The target is an HPr family phosphocarrier protein from Paenibacillus. The site considered here spans two helical segments, together with a neighbouring strand and loop, and the binder is a nanobody (VHH).

Target sequence: MEKQFTIKNPQGIHARPAGAIMKKATEYANAQIMLEFNGRKVSAKSITGVLTLGMKAGDIITVSAEGDQAAEAIDAVGAVLETVLD

Starting binder sequence: QVQLVESGGGLVQAGGTLKLSCAASGSISSLNEMAWYRQAPGKQRELVASITFDGFTYYADSVKGRFTISKDNAENTLYLRMNSLKPEDTAVYYCKAIRVRGPYLYDYWGQGTQVTVSS

All structures and outcomes below come from computational prediction, and no binding was measured. Residues are numbered sequentially along each chain, without an antibody numbering scheme. Each candidate mutates the best binder so far, called the baseline, and is compared with it. The first baseline is the starting sequence, which has no reliable modelled pose on the target.

## Candidate 1: Glu33Ser

Glu33, in the binder's CDR1, has no assignable contacts at this stage. Assessment of Glu33Ser places it below the baseline in predicted binding. The pose remains uncertain, so no contact explains the decline.

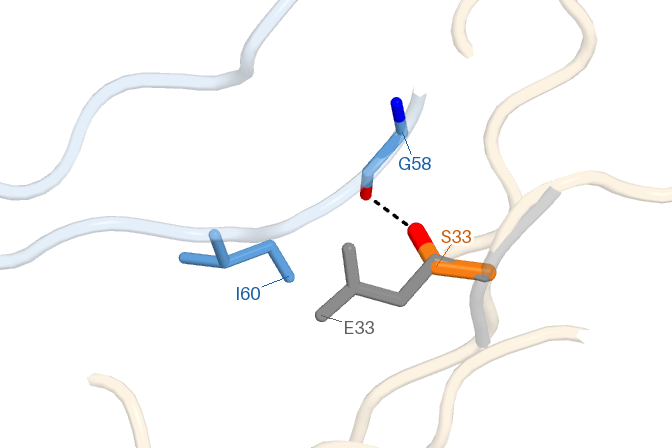
Glu33Ser near target Gly58 and Ile60, with the old binder laid onto the new pose, the old side chain in gray, the new one in orange and target residues in blue. The close-ups each come from a single predicted structure, whose polar contacts are dashed; the text counts only contacts that most of the models share.

## Candidate 2: Glu33Met

The same glutamate becomes a flexible, nonpolar methionine. Where Glu33Met is made, predicted affinity slips. The binder again lacks a dependable placement.

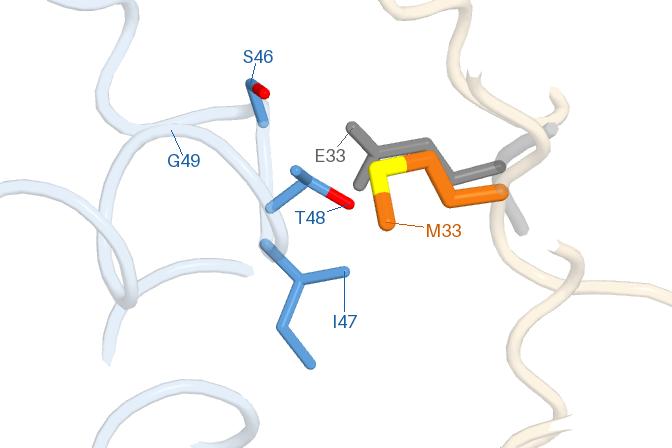
Glu33Met with target Ser46, Ile47, Thr48 and Gly49.

## Candidate 3: Glu33Val

Glu33 next becomes a short, branched valine. The change seems to hurt modelled binding, and no clear pose emerges. All three replacements remove a carboxylate, which hints that this group matters, and the starting sequence remains the baseline.

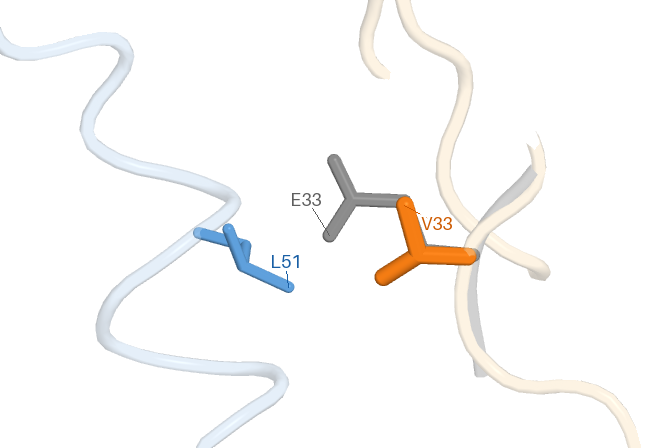
Glu33Val near target Leu51, with the old binder laid onto the new pose.

## Candidate 4: Asn32Tyr

Asn32, the adjacent CDR1 residue, likewise has no established contacts. The prediction puts Asn32Tyr above the baseline, and it is carried forward. The binder now has a defined pose, in which Tyr32 lies against target Met22, Thr26, Lys45 and Ile47 and hydrogen-bonds to the Lys45 backbone. Tyrosine probably anchors the loop by combining a ring that covers nonpolar surface with a hydroxyl that can reach a polar partner.

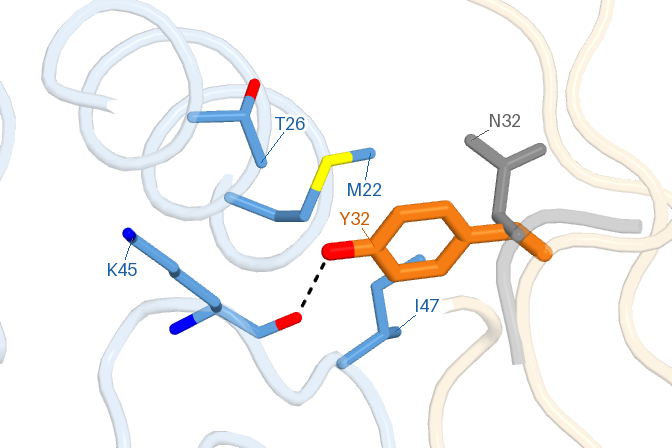
Asn32Tyr with target Met22, Thr26, Lys45 and Ile47.

## Candidate 5: Tyr58Leu + Tyr104Gly

Tyr58 in CDR2 rests on target Val42 and Thr52, while Tyr104 in CDR3 has no consistent contact. With both mutations, computed affinity climbs, and the pair joins the baseline. Leu58 keeps only the Val42 contact, Gly104 grazes target Lys23, and binder Phe56 gains packing on Val42. Removing two bulky rings may let the loops settle better, but neither mutation can be credited alone.

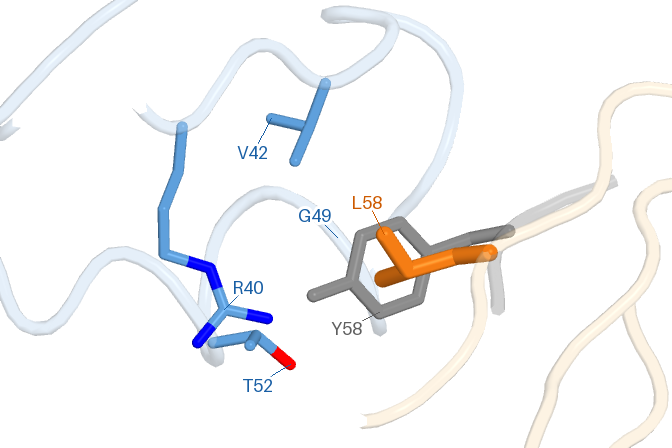
Tyr58Leu with target Arg40, Val42, Gly49 and Thr52.

## Candidate 6: Arg99Leu

Arg99 in CDR3 makes no lasting contact with the target. The Arg99Leu change seems to help predicted binding and is retained. Leu99 has no stable contact either, so the contacts do not explain the gain. An effect on loop shape or overall charge is possible.

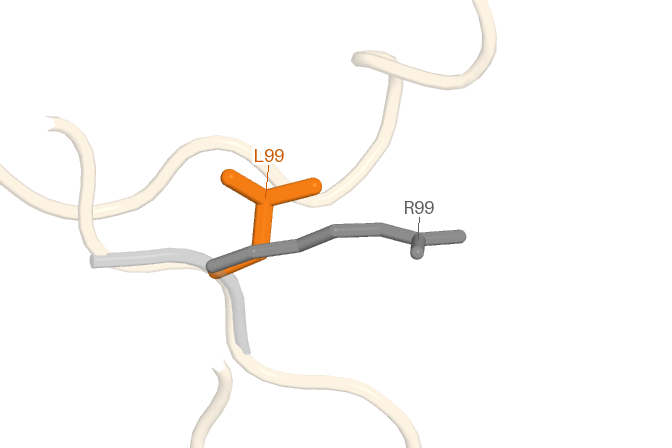
Arg99Leu, with no target residue close enough to be drawn.

## Candidate 7: Gly104Leu

Gly104 in CDR3 only brushes target Lys23. Modelling places Gly104Leu about level with the baseline, which keeps its glycine. Leucine makes the same marginal contact, suggesting that the added side chain finds little surface to cover.

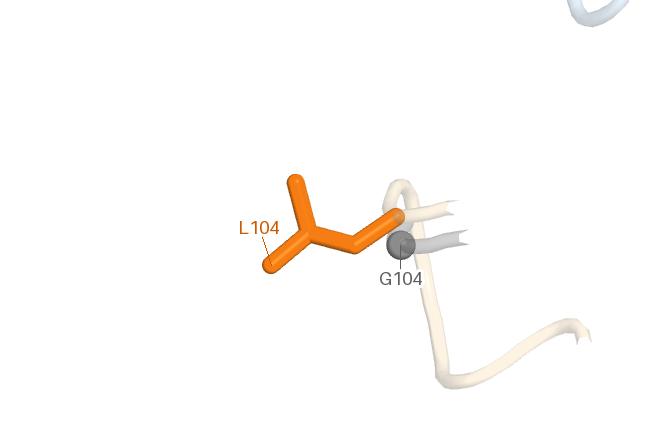
Gly104Leu, with no target residue near enough to show.

## Candidate 8: Tyr32Trp + Leu105Val

Tyr32 contacts target Met22, Thr26, Lys45 and Ile47, and Leu105 in CDR3 also rests on Ile47. Where both are mutated, expected affinity falls, and the pair is dropped. Trp32 keeps Met22, Thr26 and the hydrogen bond to the Lys45 backbone but no longer packs against Lys45 or Ile47, while Val105 still reaches Ile47. The larger ring may fit less well, although the shorter valine could also contribute.

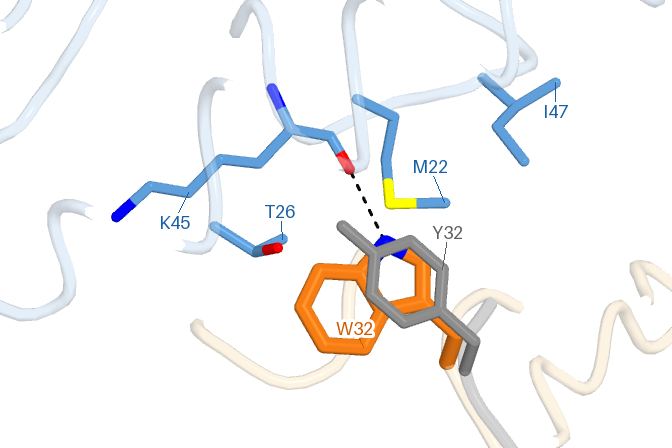
Tyr32Trp with target Met22, Thr26, Lys45 and Ile47.

## Candidate 9: Ser50Lys + Val100Thr

Ser50 in CDR2 sits against target Thr48, and Val100 in CDR3 lightly touches target Met22 and Lys23. Together, the mutations seem to hurt modelled binding severely, and they are discarded. The pose becomes unreliable. A long, charged lysine may be hard to accommodate beside Thr48, but its effect is not separated from that of Val100Thr.

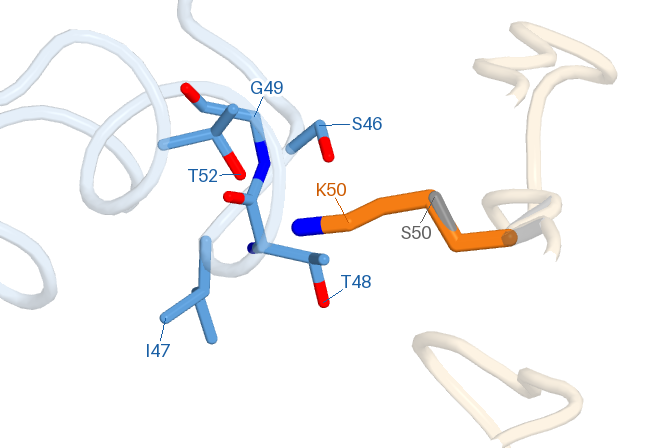
Ser50Lys laid onto the earlier design's pose, with target Ser46, Ile47, Thr48, Gly49 and Thr52.

## Candidate 10: Glu33Thr

In the current pose, binder Glu33 packs against and hydrogen-bonds to target Ser46 and Thr48, and also bonds to the backbone of Ile47 and Thr48. Glu33Thr ranks far below the baseline in predicted binding and is not kept. No dependable pose remains. Target Ile47 and Thr48 begin a helix, where exposed backbone NH groups and a partial positive charge generally suit a carboxylate. Threonine probably lacks both the reach and the charge for this role.

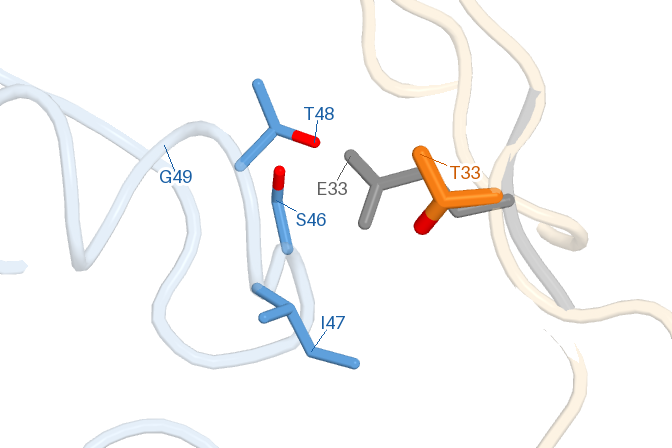
Glu33Thr laid onto the earlier design's pose, with target Ser46, Ile47, Thr48 and Gly49.

## Candidate 11: Phe53Ser

Phe53 in CDR2 makes only glancing contact with target Thr26. With Phe53Ser, predicted affinity slips, so phenylalanine stays. Serine has no steady contact with the target. The ring may provide useful cover at the interface edge or support the loop's shape.

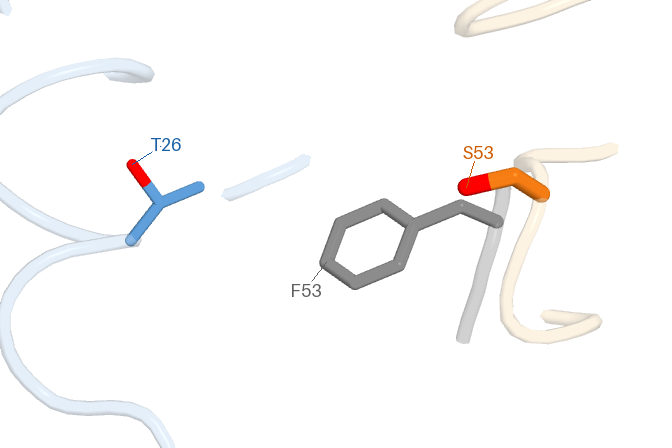
Phe53Ser with target Thr26.

## Candidate 12: Phe53Tyr

Here the ring that grazes target Thr26 gains a hydroxyl. The Phe53Tyr change seems to do little to computed binding, and the baseline stands. Tyrosine keeps the same light contact. Taken with the serine result, this suggests that the ring is useful and the hydroxyl adds little.

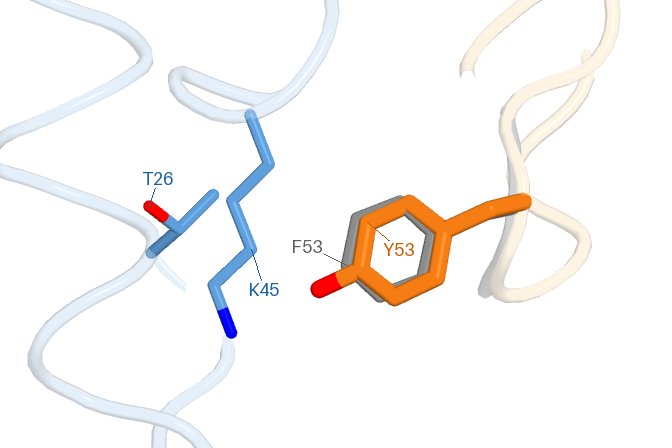
Phe53Tyr with target Thr26 and Lys45.

## Candidate 13: Phe56Ile

Phe56 in CDR2 lies across target Met34, Val42, Ser43 and Ser46. The prediction places Phe56Ile above the baseline, which it replaces. Ile56 packs on target Lys45 instead, and binder Leu105 gains contact with target Gly19. Meanwhile, binder Tyr32 loses target Thr26, and binder Pro103 loses a backbone hydrogen bond to target Lys23. A compact nonpolar side chain may suit the hydrocarbon stretch of Lys45 and let the binder reseat, though the contacts alone show no obvious gain.

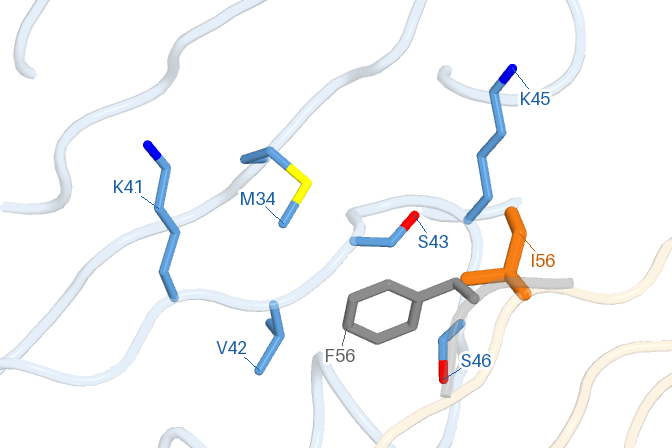
Phe56Ile with target Met34, Lys41, Val42, Ser43, Lys45 and Ser46.

## Candidate 14: Glu33Lys + Ser50Asn

Binder Glu33 bonds to target Ser46, Ile47 and Thr48, and Ser50 rests on Thr48. Where both mutations are made, modelled affinity drops sharply, and neither is kept. The binder loses its defined pose. Charge reversal at the start of the target helix is a plausible cause, although Ser50Asn is not tested alone.

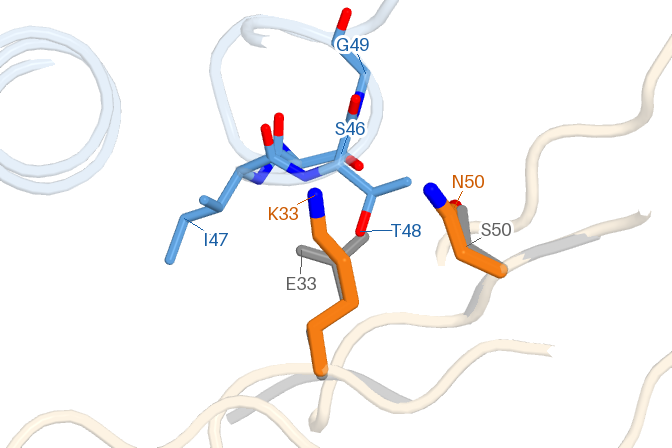
Glu33Lys + Ser50Asn laid onto the earlier design's pose, with target Ser46, Ile47, Thr48 and Gly49.

## Candidate 15: Glu33Gln

This mutation turns the carboxylate facing target Ser46, Ile47 and Thr48 into an amide of similar size. The change seems to hurt predicted binding greatly and is rejected. The pose is again uncertain. Because glutamine preserves the reach, the loss points to a need for the negative charge or for two hydrogen-bond-accepting oxygens.

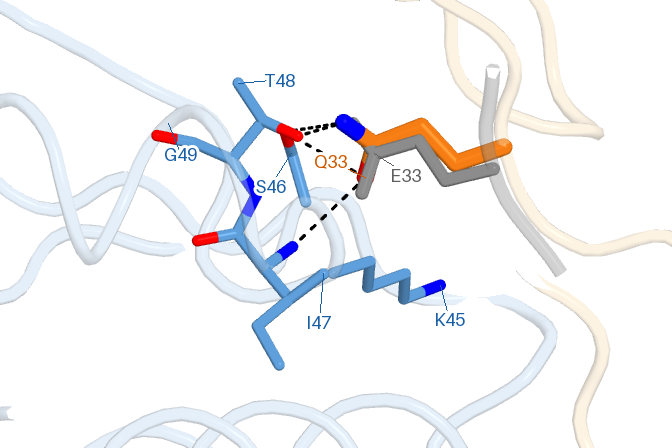
Glu33Gln with target Lys45, Ser46, Ile47, Thr48 and Gly49.

## Candidate 16: Glu33Leu

Leucine replaces the glutamate that both packs against and bonds to target Ser46 and Thr48. Glu33Leu places far below the baseline in computed binding, so Glu33 stays. No reliable pose is found. Leucine's side chain cannot form hydrogen bonds and would probably leave the target's hydroxyl and NH groups without a partner.

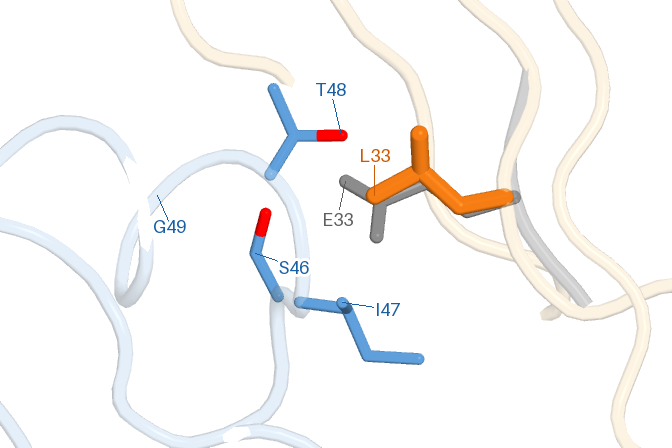
Glu33Leu laid onto the earlier design's pose, with target Ser46, Ile47, Thr48 and Gly49.

## Candidate 17: Leu58Val

Leu58 in CDR2 packs against target Val42. With Leu58Val, predicted affinity is roughly preserved, and the baseline keeps leucine. Valine contacts target Gly49 instead, and binder Pro103 regains its backbone hydrogen bond to target Lys23. The position appears to accept either aliphatic side chain.

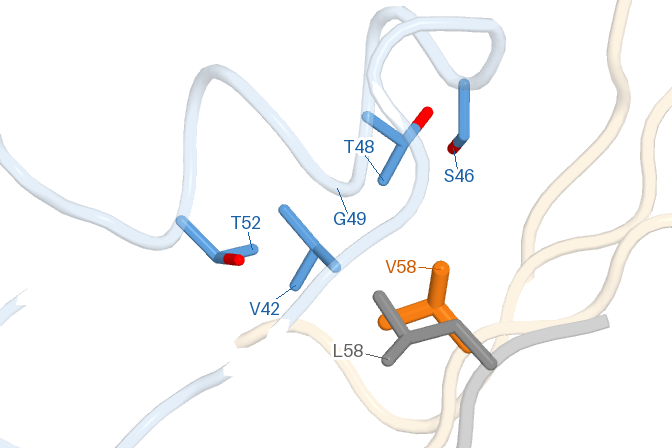
Leu58Val with target Val42, Ser46, Thr48, Gly49 and Thr52.

## Candidate 18: Ile56Gln

Ile56 in CDR2 rests on target Lys45. The Ile56Gln change seems to hurt modelled binding badly and is set aside. Glutamine leaves Lys45 and only skims target Gln32 and Ser43, and the return of the bond between binder Pro103 and target Lys23 does not compensate. Since both phenylalanine and isoleucine pack here, the position probably needs a nonpolar side chain.

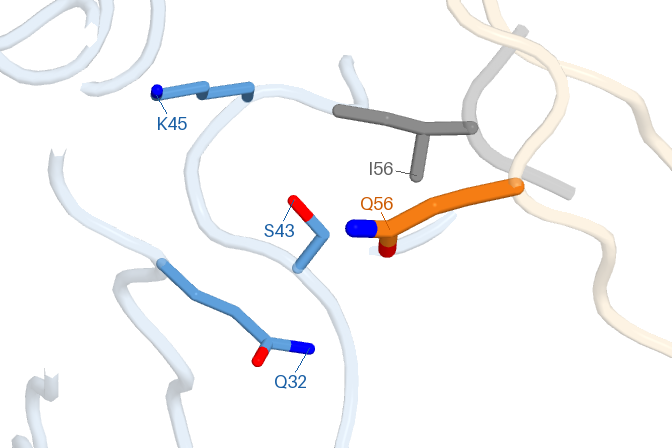
Ile56Gln with target Gln32, Ser43 and Lys45.

## Candidate 19: Glu33Leu + Gly102Ala

Binder Glu33 bonds to target Ser46, Ile47 and Thr48, while Gly102 in CDR3 makes a backbone hydrogen bond to target Lys23. The prediction puts the pair far below the baseline, and it is not adopted. The pose is no longer dependable. Glu33Leu alone already causes a large predicted loss, so the result shows only that Gly102Ala does not rescue it.

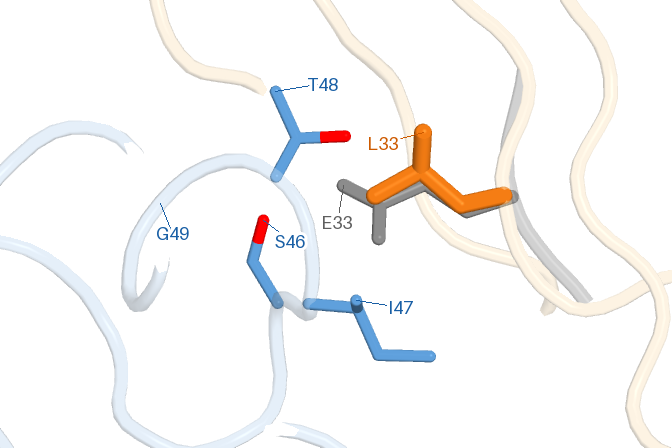
Glu33Leu laid onto the earlier design's pose, with target Ser46, Ile47, Thr48 and Gly49.

## Final design

The best design overall is candidate 13, which carries Asn32Tyr + Phe56Ile + Tyr58Leu + Arg99Leu + Tyr104Gly. Its predicted binding is far better than that of the starting sequence, and its interface is modelled with confidence.

Final binder sequence: QVQLVESGGGLVQAGGTLKLSCAASGSISSLYEMAWYRQAPGKQRELVASITFDGITLYADSVKGRFTISKDNAENTLYLRMNSLKPEDTAVYYCKAILVRGPGLYDYWGQGTQVTVSS

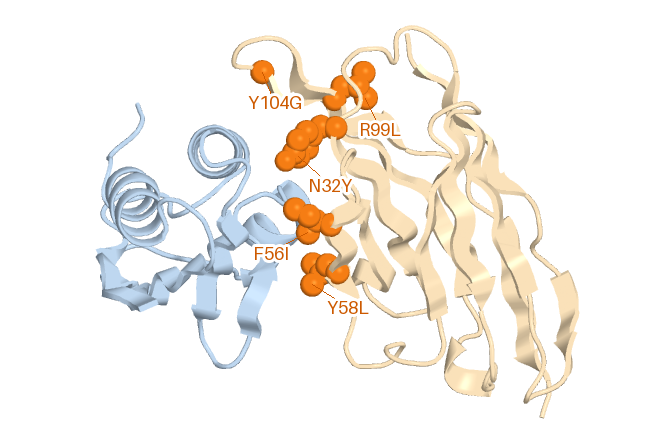
The whole final complex, with the target in pale blue, the binder in pale orange and the side chains that differ from the start as orange spheres.

## What the target wants from a binder

The predictions favor an interface centred on target Ser46, Ile47 and Thr48. Binder position 33 needs glutamate, whose carboxylate suits the hydroxyls and backbone NH groups at the start of this helix. Every replacement tried fares worse, including glutamine. Beside it, binder Tyr32 covers target Met22 and Ile47 and bonds to the Lys45 backbone, and its introduction is the step that gives a defined pose.

Mostly nonpolar packing surrounds this polar centre. In CDR2, the models prefer isoleucine at 56 against target Lys45, accept leucine or valine at 58, and favor an aromatic ring at 53. Binder Ser50 and framework Leu47 rest on target Thr48, and binder Thr52 on target Ser46. In CDR3, Ile98 contacts target Ile47, Leu105 spans target Ala15, Gly19 and Ile47, and the Gly102 backbone bonds to target Lys23, although none of these is mutated alone. Position 104 tolerates glycine or leucine, and leucine is preferred to arginine at 99 for reasons the contacts do not reveal.

The predictions argue most strongly against removing the binder's carboxylate at 33 or placing polar glutamine at 56, and also against shrinking 53 to serine. Larger residues at 50 and tryptophan at 32 warrant caution, though that evidence comes only from paired mutations.